# Reading an antibody interface on CD47

A threonine sits in a loop between two strands of CD47, with a leucine on one side and an arginine and a glutamate on the other. This short stretch offers an antibody nonpolar surface, hydrogen-bonding groups and both kinds of charge.

The target is leukocyte surface antigen CD47: QLLFNKTKSVEFTFGNDTVVIPCFVTNMEAQNTTEVYVKWKFKGRDIYTFDGALNKSTVPTDFSSAKIEVSQLLKGDASLKMDKSDAVSHTGNYTCEVTELTREGETIIELKYRVVSWFSPNEHHHHHH

The starting binder is an antibody Fv: VH: QVQLQESGPGLVKPSETLSLTCTVSGFSIGNQFWHWVRQAPGKGLEWLGVIHGTGRTHYNTPFTSRLTISVDTSKNQFSLKLSSVTAADTAVYYCARAHFGAFDHWGQGTLVTVSS VL: EIVLTQSPDFQSVTPKEKVTITCRASQSVVNDLHWYQQKPDQSPKLLIKHASTLESGIPSRFSGSGSGTDFTLTINSLEAEDAATYYCQQGFSSLITFGQGTKLEIK

HC and LC mark the binder's heavy and light chains, each numbered sequentially, and residues without a chain label belong to CD47. All structures and binding outcomes here are computed predictions, not measurements.

## Trial 1

The mutations are HC N to G at position 31, LC H to V at position 50 and LC F to Q at position 92. HC N31 has no steady contact, LC H50 grazes Q1, and LC F92 rests against L3 and N27 while its backbone hydrogen-bonds to R103.

The predicted verdict is a roughly equivalent binder, so the starting design remains the running best. LC Q92 keeps the backbone bond but loses the packing, which suggests the ring is dispensable in this setting.

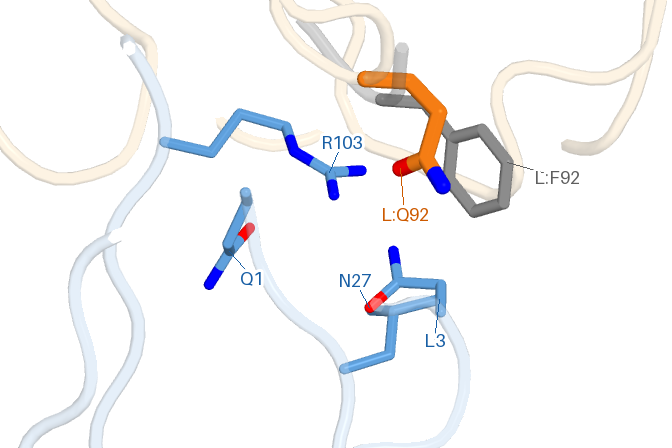
LC F to Q at position 92, with the old side chain gray, the new one orange, and target Q1, L3, N27 and R103 blue. The close-ups each come from a single predicted structure, whose polar contacts are dashed; the text counts only contacts that most of the models share.

## Trial 2

This trial changes LC D to L at position 32, LC G to P at position 91 and LC F to R at position 92. LC D32 and LC G91 hydrogen-bond to the backbone of Q1, and LC F92 contacts L3, N27 and R103.

The modelled interaction keeps about the strength of the running best, and nothing is carried forward. LC L32 trades its hydrogen bond for contact with L3, LC P91 preserves the backbone bond, and LC R92 adds one to N27. LC H50 also bonds to Q1, so gains and losses may cancel.

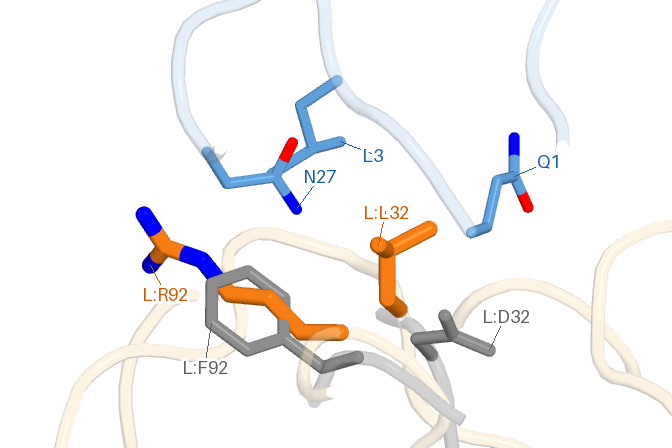
LC F to R at position 92 and LC D to L at position 32, with target Q1, L3 and N27.

## Trial 3

The mutations are HC F to L at position 33 and HC H to Y at position 58. HC F33 lies against T99, T102 and E104, and HC H58 against T102.

The pair is a large predicted gain for binding and becomes the running best. HC L33 keeps T99 and E104, while HC Y58 meets L101. HC N31 and HC H52 now reach Y37 and LC H50 bonds to Q1, although LC V30 leaves L3 and LC F92 leaves N27. The smaller leucine may let the heavy chain settle toward Y37, but neither mutation is tested alone.

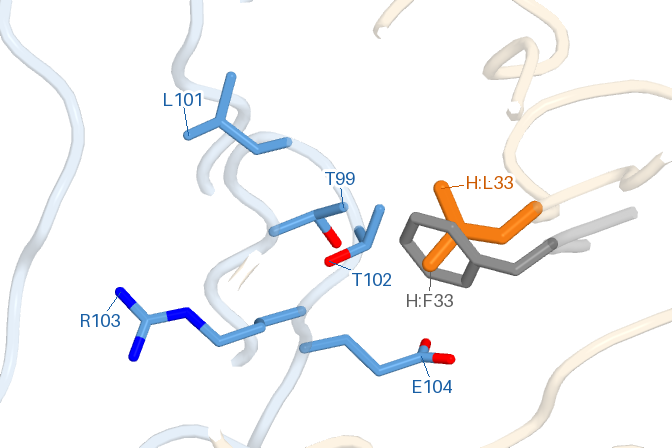
HC F to L at position 33, with target T99, T102 and E104.

## Trial 4

This trial combines HC L to Y at position 33, HC F to M at position 100 and LC S to F at position 94. HC L33 touches T99 and E104, and HC F100 lies along E104, G105 and E106. LC S94 touches L101 and hydrogen-bonds to E29 and T102.

With these applied, predicted binding is greatly reduced, and the running best stands. No reliable bound arrangement emerges. The added rings may crowd the target loop, though losing the HC F100 ring could also matter.

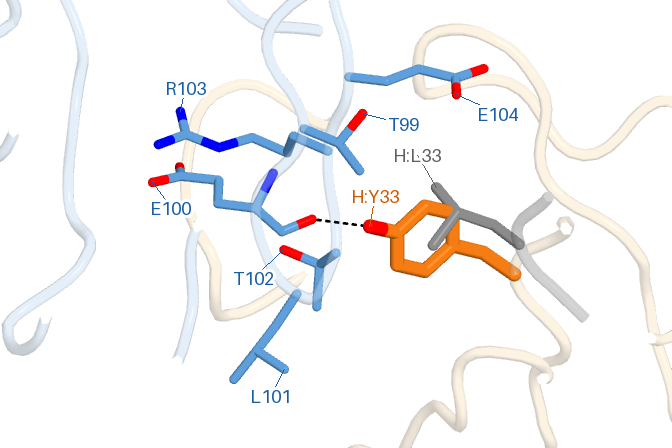
HC L to Y at position 33, with target T99 through E104.

## Trial 5

The mutations are HC L to F at position 33 and HC H to S at position 99. HC L33 rests on T99 and E104, and HC H99 only brushes E104.

Following these changes, the modelled complex is much less stable, and both are dropped. The binder's placement is uncertain, so contacts cannot show which mutation is responsible.

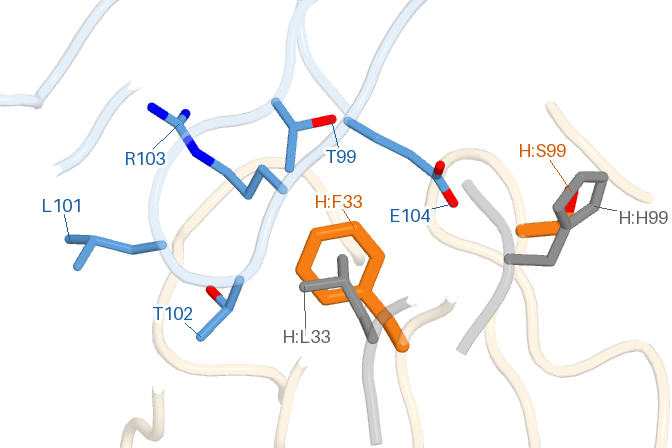
HC L to F at position 33 and HC H to S at position 99, with target T99, T102 and E104.

## Trial 6

The single mutation is HC A to R at position 98, where the alanine lightly touches E104.

The predicted verdict is a severely impaired binder, and alanine stays. No dependable complex is found. Despite the nearby glutamate, there is probably too little room for arginine at this point in CDR-H3.

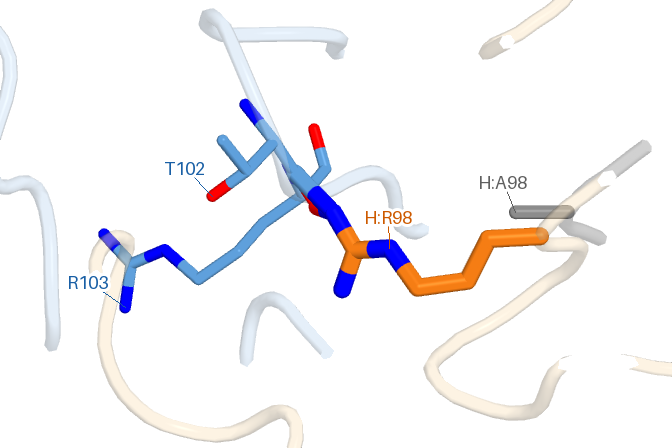
HC A to R at position 98, with target T102 and R103.

## Trial 7

This trial changes LC G to S at position 91 and LC S to R at position 94. LC G91 bonds backbone to backbone with Q1, and LC S94 contacts E29, L101 and T102.

The computed interaction loses much strength against the running best, which stands. The binder cannot be placed with confidence. One possibility is that the larger side chains fit poorly between CDR-L3 and the target.

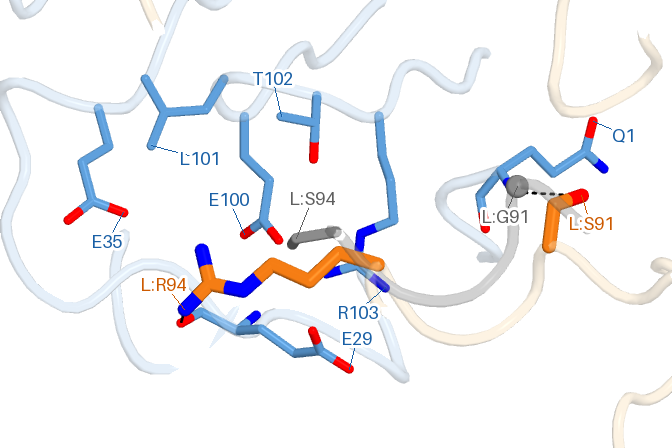
LC S to R at position 94 and LC G to S at position 91, with target Q1, E29, L101 and T102.

## Trial 8

The single mutation is HC H to F at position 52, in CDR-H2, where the histidine leans against Y37.

This mutation is a predicted gain for binding and joins the running best. HC F52 keeps Y37 and adds T99, while LC H50 loses its bond to Q1. A larger, less polar ring probably suits the tyrosine ring and threonine methyl group better.

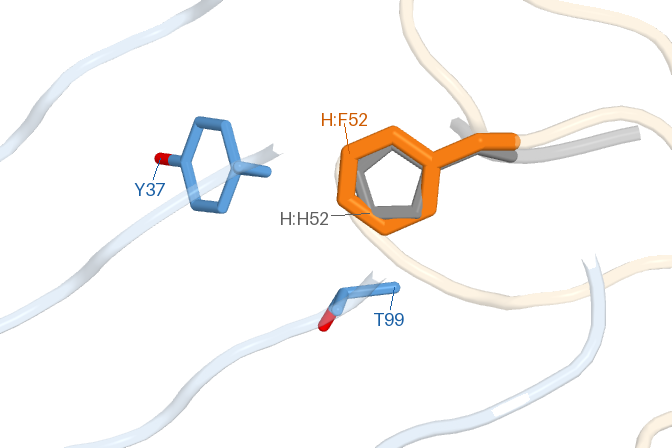
HC H to F at position 52, with target Y37 and T99.

## Trial 9

The mutations are HC R to N at position 56, LC F to Y at position 92 and LC I to S at position 96. HC R56 lies against T34 and E35, LC F92 contacts L3 and R103, and LC I96 touches T102.

With these applied, binding is expected to fall sharply, and none is kept. No trustworthy arrangement is available to inspect, but the shorter side chains at HC 56 and LC 96 may give up useful packing.

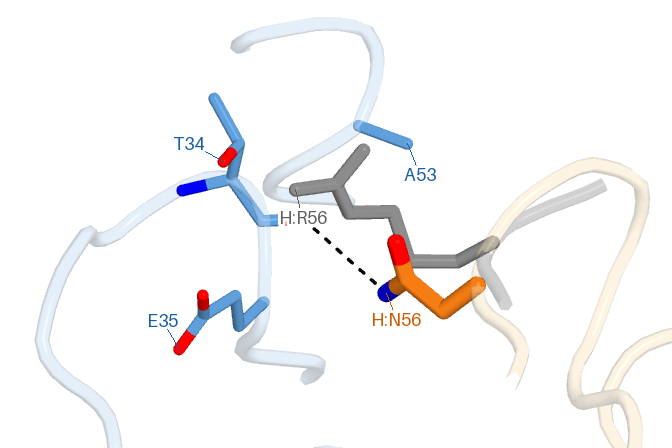
HC R to N at position 56, with target T34, E35 and A53.

## Trial 10

This trial changes LC G to Q at position 91 and LC S to H at position 94. LC G91 bonds to Q1, while LC S94 bonds to E29 and T102 and touches L101.

Following these changes, the predicted complex is far less stable, and the running best stands. Both new side chains hydrogen-bond to T102, yet HC H35 and HC W47 lose that residue, HC Y58 gains it, and HC L33 shifts onto it from T99. The new bonds may come at the cost of disturbing how the loop sits between the chains.

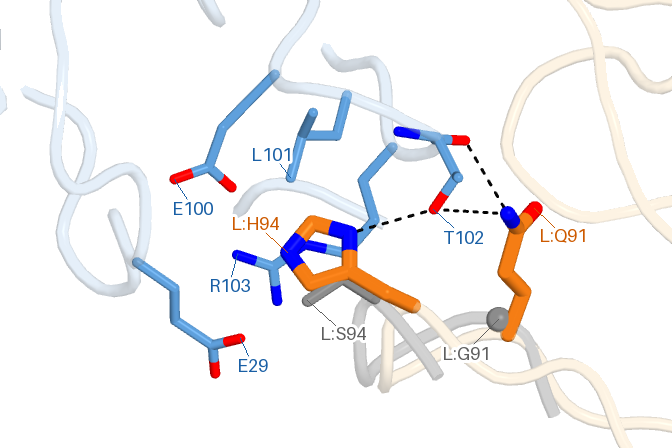
LC S to H at position 94 and LC G to Q at position 91, with target E29 and E100 through R103.

## Trial 11

The mutations are HC G to S at position 30, HC T to P at position 54 and HC H to R at position 99. HC G30 has no lasting contact, HC T54 skims D51 and A53, and HC H99 grazes E104.

The predicted verdict is an impaired binder, and the set is dropped. HC R99 forms salt bridges with E97 and E104, so its contacts do not explain the loss. Neither HC S30 nor HC P54 steadily touches the target, but either might strain its own loop.

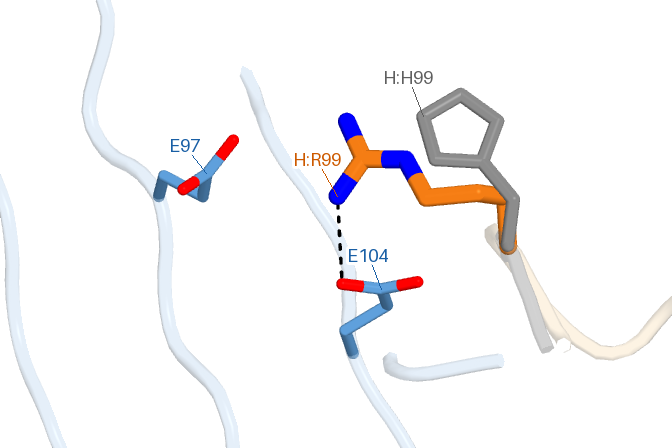
HC H to R at position 99, with target E97 and E104.

## Trial 12

This trial changes HC R to Y at position 56 and HC Y to I at position 58. HC R56 rests on T34 and E35, and HC Y58 on L101.

The modelled interaction is far weaker than that of the running best, which stands. No convincing bound position appears. Removing a positive charge near E35, or a broad ring beside L101, could be responsible.

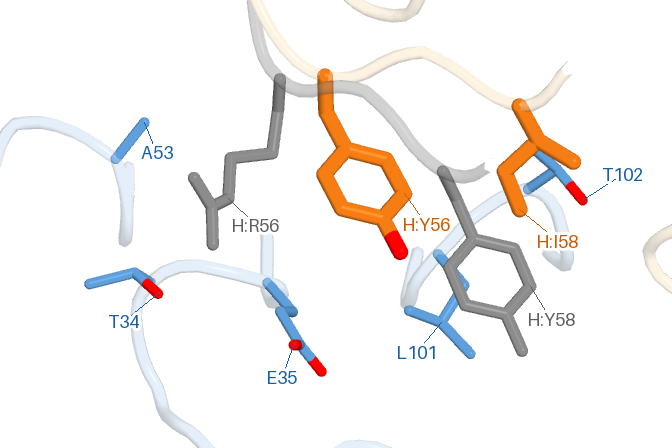
HC R to Y at position 56 and HC Y to I at position 58, with target T34, E35 and L101.

## Trial 13

The mutations are HC G to V at position 55, HC H to R at position 99 and LC S to P at position 94. HC G55 makes no consistent contact, HC H99 brushes E104, and LC S94 contacts E29, L101 and T102.

The combination is a predicted gain for binding and becomes the running best. HC R99 bridges to E97 and E104, HC V55 grazes A53, and HC R56 gains a bond to the L101 backbone. LC P94 nestles against E29, L101 and R103, keeping a backbone bond to T102. Charge pairing and a stiffer CDR-L3 may both help, although trial 11 shows that these salt bridges do not guarantee improvement.

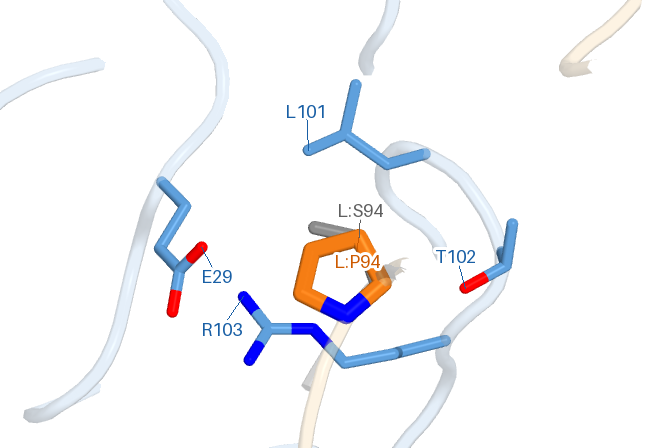
LC S to P at position 94, with target E29, L101, T102 and R103.

## Trial 14

This trial changes HC L to F at position 33, HC V to G at position 55 and HC R to S at position 99. HC L33 touches T99 and T102 through E104, HC V55 skims A53, and HC R99 pairs with E97 and E104.

With these applied, predicted binding is reduced, and the running best stands. HC F33 touches the same residues as the leucine, HC G55 leaves A53, and HC S99 scarcely reaches E104. The lost salt bridges are a plausible cause, though not an isolated one.

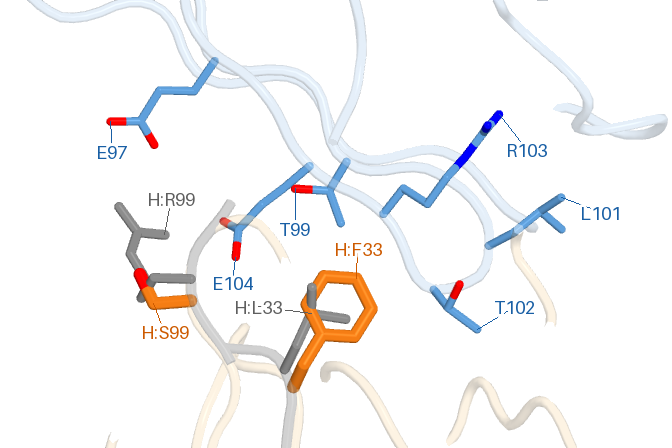
HC L to F at position 33 and HC R to S at position 99, with target E97, T99, T102 and E104.

## What the predictions favor

The overall best comes from trial 13 and is predicted to bind far better than the start: VH: QVQLQESGPGLVKPSETLSLTCTVSGFSIGNQLWHWVRQAPGKGLEWLGVIFGTVRTYYNTPFTSRLTISVDTSKNQFSLKLSSVTAADTAVYYCARARFGAFDHWGQGTLVTVSS VL: EIVLTQSPDFQSVTPKEKVTITCRASQSVVNDLHWYQQKPDQSPKLLIKHASTLESGIPSRFSGSGSGTDFTLTINSLEAEDAATYYCQQGFSPLITFGQGTKLEIK

It carries HC L33, HC F52, HC V55, HC Y58, HC R99 and LC P94. Of these, only HC F52 is tested alone.

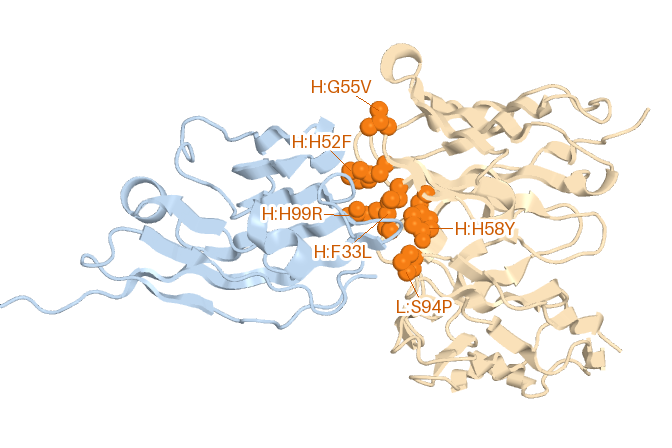
The whole final complex, with CD47 pale blue, the binder pale orange and side chains that differ from the start as orange spheres.

The predictions favor a largely nonpolar cradle around L101 and T102, built from leucine at HC 33, tyrosine at HC 58 and compact proline at LC 94, alongside HC W47 and HC V50. They also favor aromatic rings at HC 52, against Y37 and T99, and at HC 100, along E104 through E106. Arginine suits HC 99, facing E97 and E104, and HC 56, beside E35. LC D32, LC H50 and LC G91 hold Q1 through hydrogen bonds, though this edge tolerates some substitution in the starting design.

The predictions argue against arginine at HC 98. More tentatively, because those mutations come in groups, they disfavor aromatic rings at HC 33, bulky side chains at LC 94, and giving up HC R56 or the packing at HC 58 and LC 96.